# A nanobody against a DUF4411 family protein

The binder covers a largely helical surface of the target, a DUF4411 family protein from Stomatobaculum, where aromatic, polar and acidic side chains lie alongside short stretches of loop.

Target sequence: MKREIFLIDTNAFISPYRTYYPFDLAPSFWGFLEQSMATGDIVLLDVVYDEVTKGDDDLSQWLSGVAPQCLKRGQADILAVYKQILNDIQQAKTHTGQPLYNAKALNEWAQNDIADPWLVATAKARDYTLVSFESPSGALGASTLGRVKIPDEAKKFGVKCCNLFEMMRALQFQFK

Starting nanobody: EVQLVESGGGLVQAGGSLRLSCVASGINLKFYSMAWYRQPPGNERDWVATIGRFSNEYADSVKGRFTVSRDNAKNTLYLQMNSLEPEDTATYYCWDQKNEIWGQGTLVTVSS

Predicted starting complex, target first:
């Protein structure tokens, strides 16, 4: 049986840090991330690392000091899927044949340093489970949208998504 | 410039203990993941232990016998080695993962 490998987004760091798992109250969650990145059970994409470490807070210092081996997004297999995703959102239509995504949505995802399309592309190319904090659109195709959502594109490309707790359970994490 | 200096190696009888030190300069160890590696005579370097801010990890061969720690005030990394075996004979190195810097090594010889 192939072992499940998880690809995490920026919010897997920022949301726990800012809300429910601050460093002083939940150090074991952060130790779990350190260990899982070291074993390769959690993969960190270069663009996600860069986004988290741009800041100058304790979270940024911690991740910079861990210095994990990041996956480089520009590899041929990942890049091929990334181009397919950008083409897909540009060509996508509502149920009535109008563009599904407006110019704001398309321009946002077209930026090279925006992680979301790279995360979907990487998860597809490498058969990773994508950890996402976004909910899928409720009525996708009913009207033109101002944002592309990770779960909507992940579904189109056959990428499995999960939430943070599903990943934690799969990797058998427990607070100590 | 980052420099790592190991010390504390020597000759010890099987079952004995040693504590290795790695003094860092040019970095603040508080913020860095650091590791110990060892190179047995005629072999490649093997990972021994890693200390991160929130976790410690050990190779299976040393788990329960070795303990990694740090003293941030002295900017020093430690490896406490207990219940030493002849197979632990090696040159021990500290490793700075972020800067990819090795120390010069300290030799540990465990006699039977």
């Amino acid at each position: 049986m192939k072992r499940e490998i998880f690809l995490i987004d920026t919010n897997a760091f920022i949301s726990p840090y800012r809300t429910y798992y601050p460093f002083d109250l939940a150090p074991s969650f952060w130790g779990f991330l350190e260990q899982s990145m070291a074993t390769g059970d959690i993969v960190l994409l270069d663009v996600v690392y860069d986004e988290v470490t741009k800041g100058d807070d304790d979270l940024s210092q911690w991740l910079s000091g861990v210095a994990p081996q990041c996956l480089k997004r520009g590899q041929a297999d990942i890049l091929a899927v990334y181009k397919q995703i950008l083409n897909d959102i540009q060509q996508a239509k509502t149920h009535t044949g109008q563009p599904l995504y407006n110019a704001k949505a398309l321009n946002e995802w077209a930026q090279n340093d925006i992680a979301d399309p790279w995360l979907v592309a990487t998860a597809k190319a490498r058969d990773y489970t994508l950890v996402s904090f976004e909910s899928p659109s409720g009525a996708l195709g009913a009207s033109t949208l101002g944002r592309v959502k990770i779960p909507d594109e992940a579904k189109k490309f056959g990428v499995k998504c999960c939430n943070l707790f599903e990943m934690m359970r799969a990797l058998q994490f427990q607070f100590k | 410039e980052v420099q790592l200096v190991e010390s504390g190696g020597g000759l010890v009888q099987a079952g004995g203990s040693l504590r290795l030190s790695c003094v860092a300069s040019g970095i603040n160890l508080k913020f860095y993941s650091m590791a110990w590696y060892r190179q047995p005579p005629g072999n490649e370097r093997d990972w021994v232990a890693t200390i991160g801010r929130f976790s410690n990890e050990y190779a299976d061969s040393v788990k329960g016998r070795f303990t990694v720690s740090r003293d941030n005030a002295k900017n020093t990394l430690y490896l406490q080695m207990n219940s030493l075996e002849p197979e632990d004979t090696a040159t021990y190195y500290c490793w700075d993962q972020k800067n990819e810097i090795w120390g010069q090594g300290t030799l540990v010889t465990v006699s039977s």

Every structure and every effect on binding described here is computed, not measured. Each candidate is made from, and compared with, the incumbent, the best design so far. Edited residues belong to the binder, and their contact partners to the target. Numbering is sequential along each chain and follows no antibody scheme.

## The three CDRs on the helical face

Candidate 1 combines S33K, G52S, F54M and N56T. Binder Ser33 touches target Gly65 and Val66, Gly52 and Asn56 graze the surface, and Phe54 nestles among target Phe23, Pro27, Trp30, Glu34 and Trp62. It ranks far worse, with no reliable pose. Losing the ring from that aromatic patch is one plausible cause.

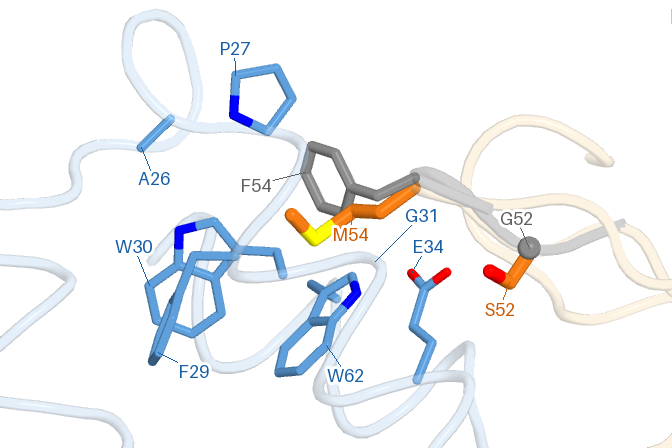
F54M and G52S overlaid on the incumbent's pose, with old side chains gray, new ones orange, and target residues, including Trp30 and Trp62, blue. Here and below, any dashes link polar atoms that lie close in one sampled model; a bond that most other predictions lack is treated as absent in the text.

Candidate 2 makes Q97I and K98N in CDR3. Gln97 hydrogen-bonds to the backbone of target Val66 and Ala67, while Lys98 bonds to Ser64 and touches Ala67. The pair ranks worse. Its placement is uncertain, perhaps because isoleucine's side chain cannot hydrogen-bond and asparagine lacks lysine's reach.

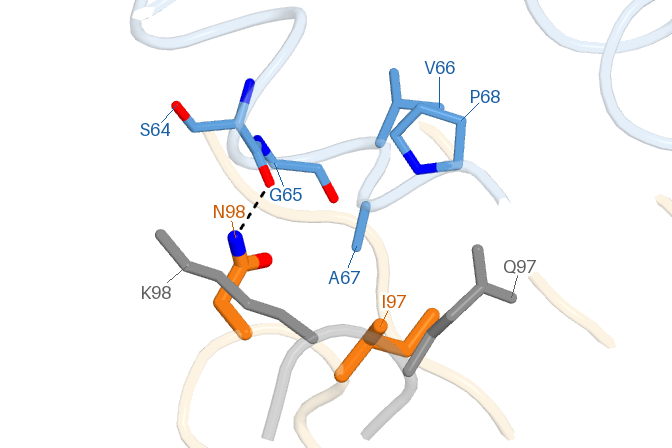
K98N and Q97I beside target Ser64 through Pro68.

Candidate 3 carries F31E and F54L, replacing rings that rest on target Gln61 and the aromatic patch, respectively. It ranks worse and yields no trustworthy pose. Leucine may fill the patch less well, though the new charge could also matter.

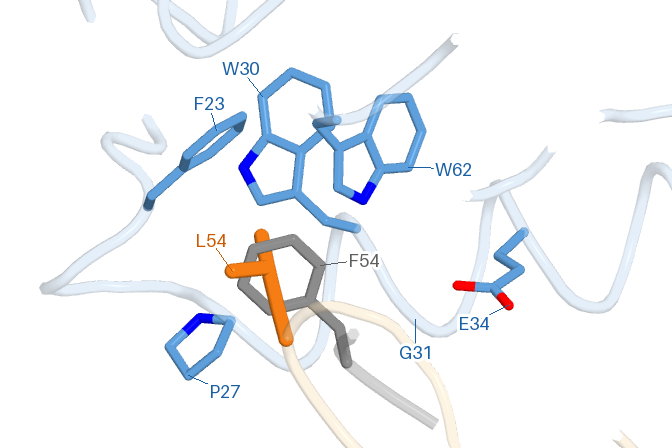
F54L among target Phe23, Trp30 and Trp62.

Candidate 4 brings Y32H and R53F. Tyr32 grazes target Gly65; Arg53 touches Phe23 and Trp62, forms a salt bridge with Asp58 and bonds through its backbone to Glu34. The ranking is about the same, so the incumbent stays. Phe53 keeps the Glu34 and Trp62 contacts, and binder Phe31 reaches Asp58 and Trp62. The salt bridge appears dispensable.

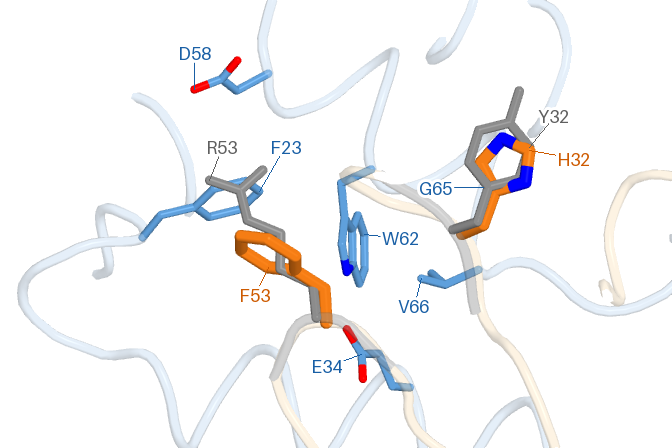
R53F and Y32H near target Asp58, Trp62 and Gly65.

Candidate 5 joins R53K and F54M, at the aromatic patch, with Q97Y and K98T, whose original side chains bond to the target's Ser64–Ala67 stretch. It ranks far worse. No dependable pose emerges, possibly because both regions are disturbed together.

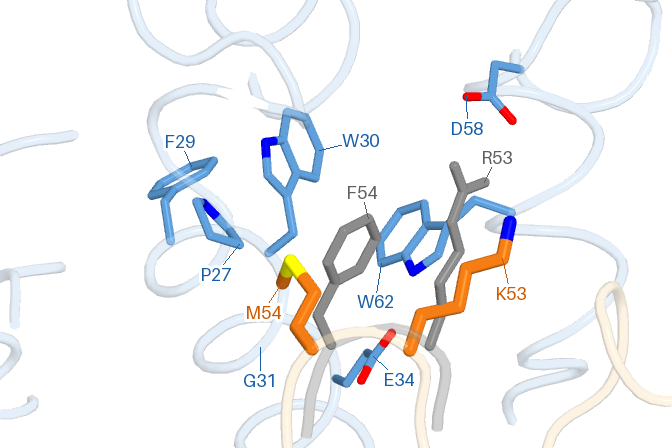
F54M and R53K overlaid on the incumbent's pose near target Trp30, Asp58 and Trp62.

## Around target Glu34 and Gln35

Candidate 6 makes S55D and E57G in CDR2. Ser55 bonds to target Glu34 and touches Gly31 and Gln35, while Glu57 bonds to Gln35. The result ranks worse and cannot be placed reliably. Repulsion between the new aspartate and target Glu34 is a likely contributor.

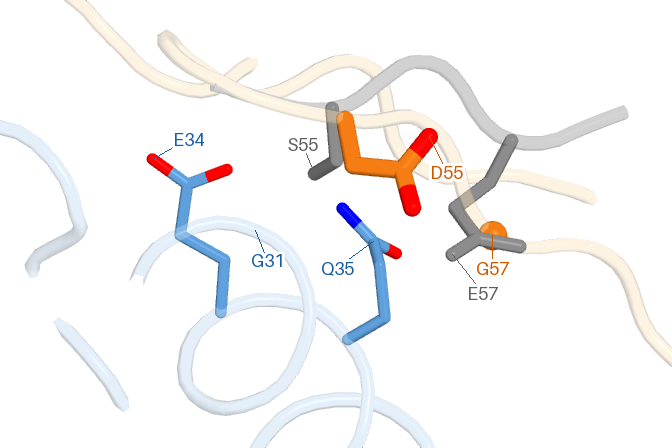
S55D and E57G facing target Gly31, Glu34 and Gln35.

Candidate 7 pairs S33L with E57A. Ser33, in CDR1, touches target Val66 and shares a backbone hydrogen bond with Gly65; Glu57 bonds to Gln35. It ranks far better and becomes the incumbent. Leu33 keeps serine's contacts and adds target Glu34 and Ala38, probably filling space with nonpolar bulk. Ala57 still touches Gln35, which gains contacts from binder Thr50 and Ser55, while binder Lys98 loses its bond to Ser64. Neither edit can be credited alone.

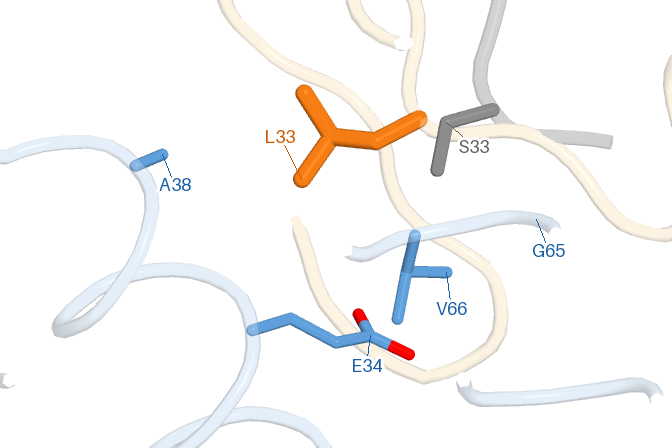
S33L among target Glu34, Ala38, Gly65 and Val66.

Candidate 8 introduces F31K and L33I, where Phe31 meets target Gln61 and Leu33 spans Glu34, Ala38 and Val66. It ranks far worse, without a credible pose. Isoleucine branches close to the backbone and may fit poorly, although the lysine could share the blame.

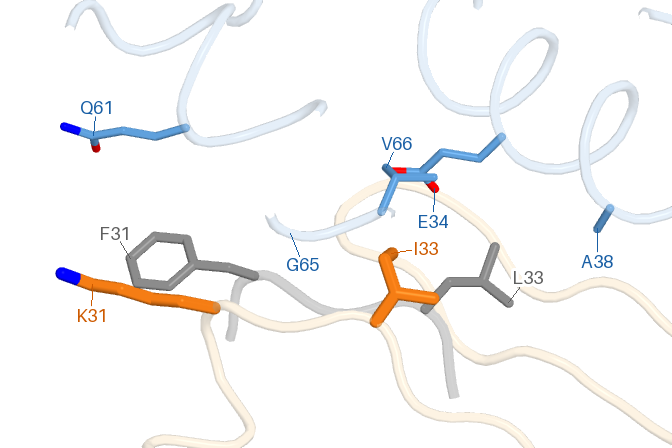
L33I and F31K near target Ala38, Gln61 and Val66.

Candidate 9 combines R53N, N56Q, A57N and Q97I. Arg53 contacts target Glu34, Asp58 and Trp62, Asn56 and Ala57 lie by Gln35, and Gln97 meets Val66 through Pro68. This set ranks far worse. With its placement unresolved, no contacts explain the drop.

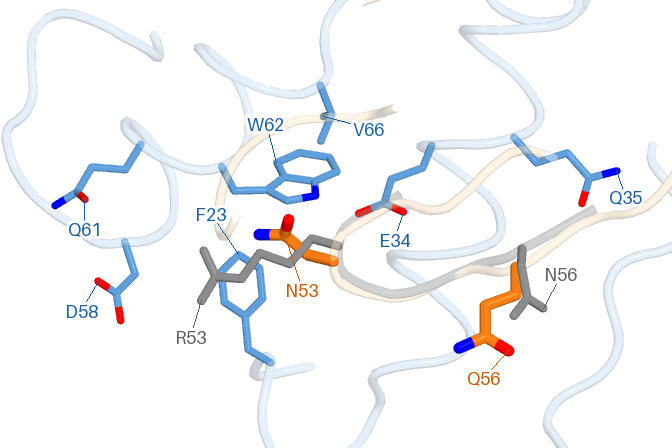
R53N and N56Q near target Gln35, Asp58 and Trp62.

Candidate 10 makes Y32R and R53P, replacing the tyrosine that skims target Gly65 and the arginine at Glu34, Asp58 and Trp62. It ranks about level and is not kept. Pro53 rests on Trp62 and Val66 but, having no backbone NH, loses the Glu34 bond. New packing by binder Phe31 against Phe23, Asp58 and Trp62 may compensate.

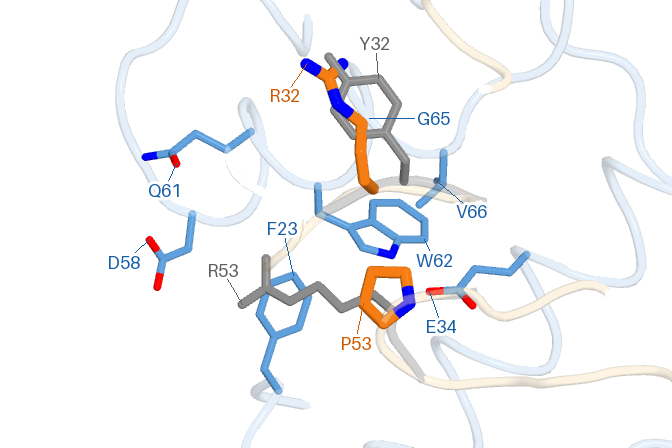
R53P and Y32R near target Glu34, Trp62 and Gly65.

## Target Ala38 and the Pro68 loop

Candidate 11 carries Y32R, N56I, Q97F and E100Q. Tyr32 and Asn56 brush target Gly65 and Gln35, Gln97 bonds to the Val66 and Ala67 backbone and touches Pro68, and Glu100 lies against Gln69. It ranks far better, and all four edits enter the incumbent. Phe97 covers target Ala38 and Pro68 and makes a backbone hydrogen bond with Gln69, while the other edited positions keep their contacts. Binder Thr50 gains a bond to Gln35, and Lys98 trades one with Gln69 for one with Tyr49. Burying the ring against nonpolar residues is the likeliest explanation, though it is not tested alone.

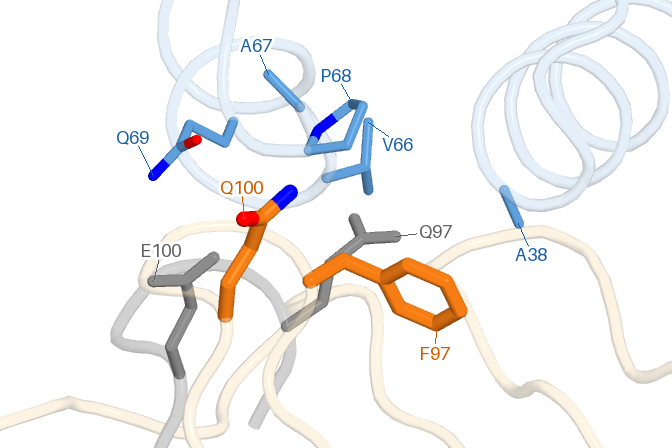
Q97F and E100Q beside target Ala38, Pro68 and Gln69.

Candidate 12 makes L33V and F54W. Leu33 now touches target Glu34, Ala38, Val66 and Pro68, and Phe54 occupies the aromatic patch. The pair ranks far worse and has no reliable pose. Valine may reach too little of the surface, or tryptophan may be too large.

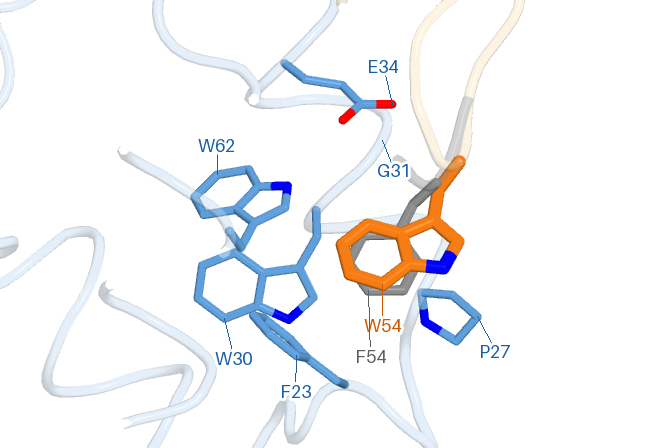
F54W among target Phe23, Pro27, Trp30 and Trp62.

## CDR2 and the flanking loops

Candidate 13 brings F31M and S55Q. Phe31 now only skims target Gly65 and Val66, whereas Ser55 bonds to Gly31, Glu34 and Gln35. It ranks worse. Met31 stays peripheral; Gln55 reaches the backbone of target Phe32 but loses serine's side-chain bonds. Binder Thr50 and Ala57 also leave Gln35, suggesting that the longer side chain displaces CDR2.

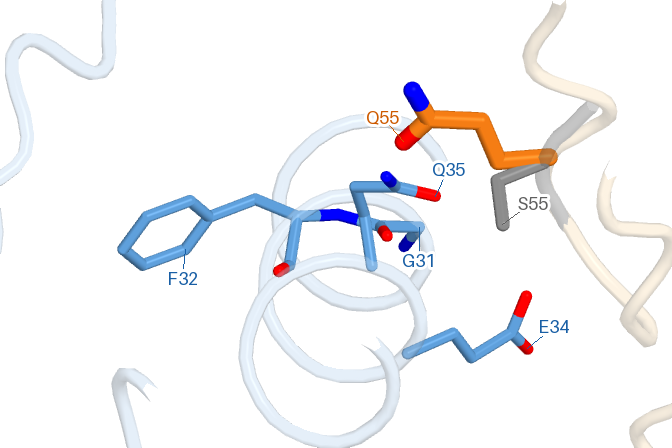
S55Q beside target Gly31, Phe32, Glu34 and Gln35.

Candidate 14 combines R32K, L33G, F97L and K98P. Arg32 grazes target Gly65, Leu33 and Phe97 share Ala38 and Pro68, and Lys98 bonds to Tyr49 and Ser64. The combination ranks far worse. Lys32 remains marginal, Gly33 makes only a backbone bond to Gly65, Leu97 touches Val66, and Pro98 touches Gly65. Lost nonpolar packing and lost hydrogen bonds probably both count.

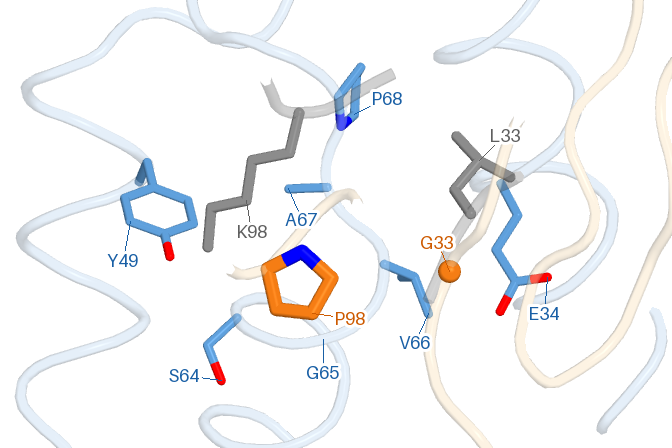
L33G and K98P near target Tyr49, Gly65 and Pro68.

Candidate 15 makes R53Y and S55Y, where Arg53 meets target Glu34 and Trp62 and Ser55 bonds to Gly31, Glu34 and Gln35. It ranks worse. Tyr53 preserves arginine's contacts, but Tyr55 packs without serine's side-chain bonds, and binder Thr50 and Ala57 again leave Gln35. Bulk at position 55 seems the likelier cause.

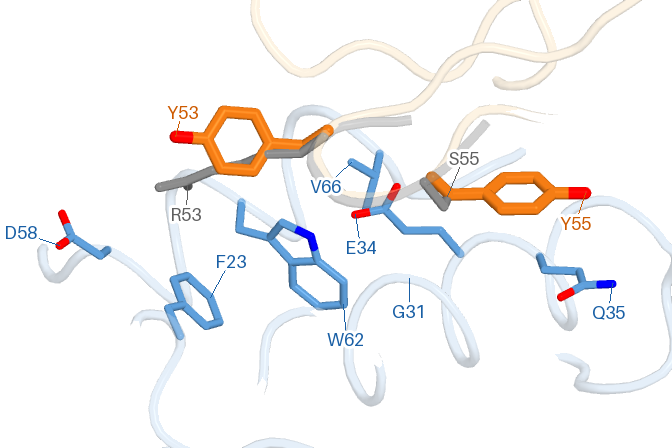
S55Y and R53Y facing target Glu34, Gln35 and Trp62.

Candidate 16 applies R53G, F54S, S55N and I56T to the CDR2 residues that run from the aromatic patch to target Gln35. It ranks far worse, with no dependable placement. Losing Phe54's ring together with Ser55's hydroxyl plausibly removes much of the loop's predicted grip.

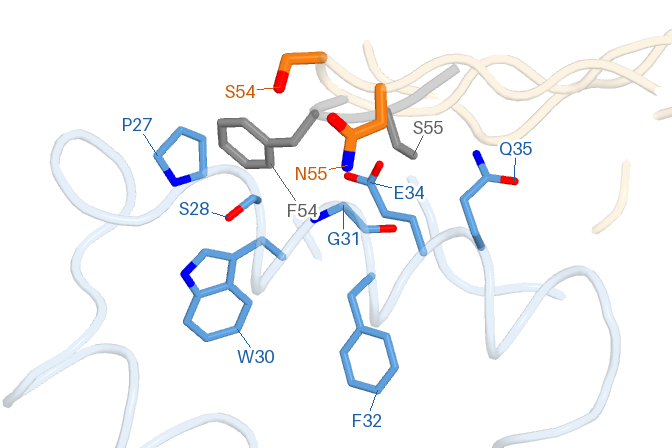
F54S and S55N overlaid on the incumbent's pose near target Pro27, Trp30 and Glu34.

Candidate 17 pairs R53Y with Q100R. Arg53 contacts target Glu34 and Trp62, and Gln100 touches Gln69. The ranking hardly moves, and the incumbent stays. Both new residues keep those contacts, and binder Phe31 engages Gly65 and Val66. This tolerance of Tyr53 further implicates S55Y in candidate 15.

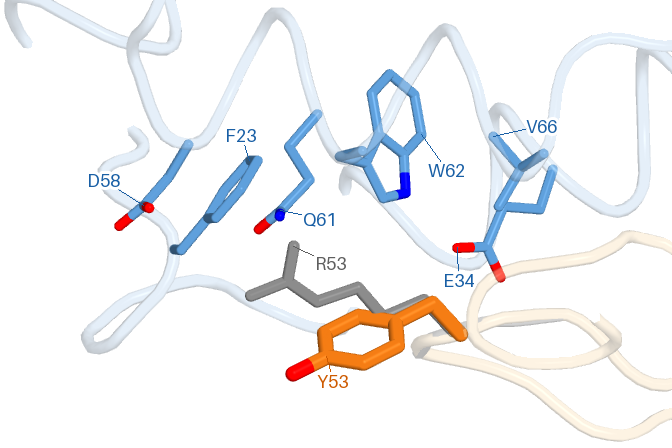
R53Y near target Glu34, Asp58 and Trp62.

Candidate 18 makes G52R and K98L. Gly52 lightly touches target Glu34 and Gln35, and Lys98 bonds to Tyr49 and the Ser64 backbone. It ranks far worse and gives no credible pose. Arginine may crowd CDR2, while leucine cannot supply lysine's hydrogen bonds.

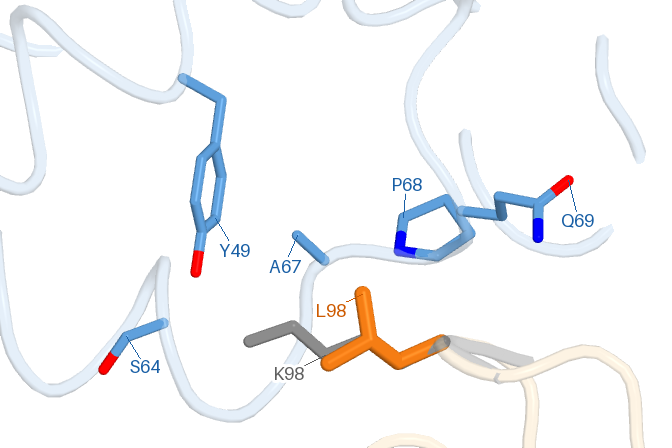
K98L overlaid on the incumbent's pose near target Tyr49 and Ser64.

## The whole interface

The best design is candidate 11, which carries Y32R, S33L, N56I, E57A, Q97F and E100Q. It ranks far better than the start, and its interface is predicted with confidence.

Final nanobody: EVQLVESGGGLVQAGGSLRLSCVASGINLKFRLMAWYRQPPGNERDWVATIGRFSIAYADSVKGRFTVSRDNAKNTLYLQMNSLEPEDTATYYCWDFKNQIWGQGTLVTVSS

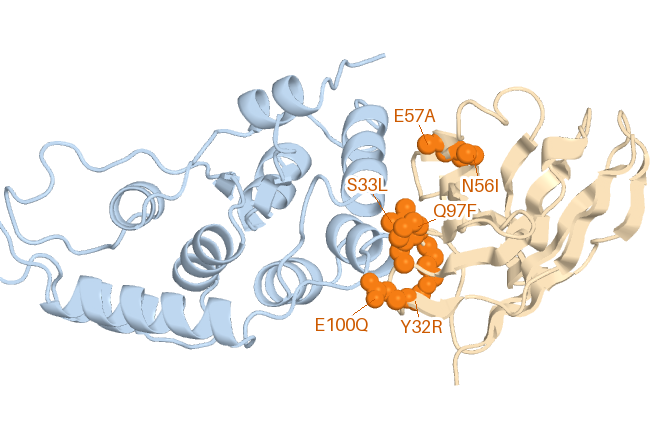
The final complex, with the target pale blue, the binder pale orange and side chains changed from the start as orange spheres.

The predictions favor three nonpolar anchors on the binder: Phe54 in the target's aromatic patch, and Leu33 and Phe97 around target Ala38 and Pro68. They also favor a small hydrogen-bonding serine at binder position 55, facing target Glu34 and Gln35, and a long donor, lysine, at 98. Binder positions 32, 53 and 100 accept varied side chains.

The predictions disfavor bulk or negative charge at 55, and replacement of binder Gly52, Phe54, Lys98 or Leu33, even where a similar residue is tried. Because every candidate carries several edits, these preferences remain inferences.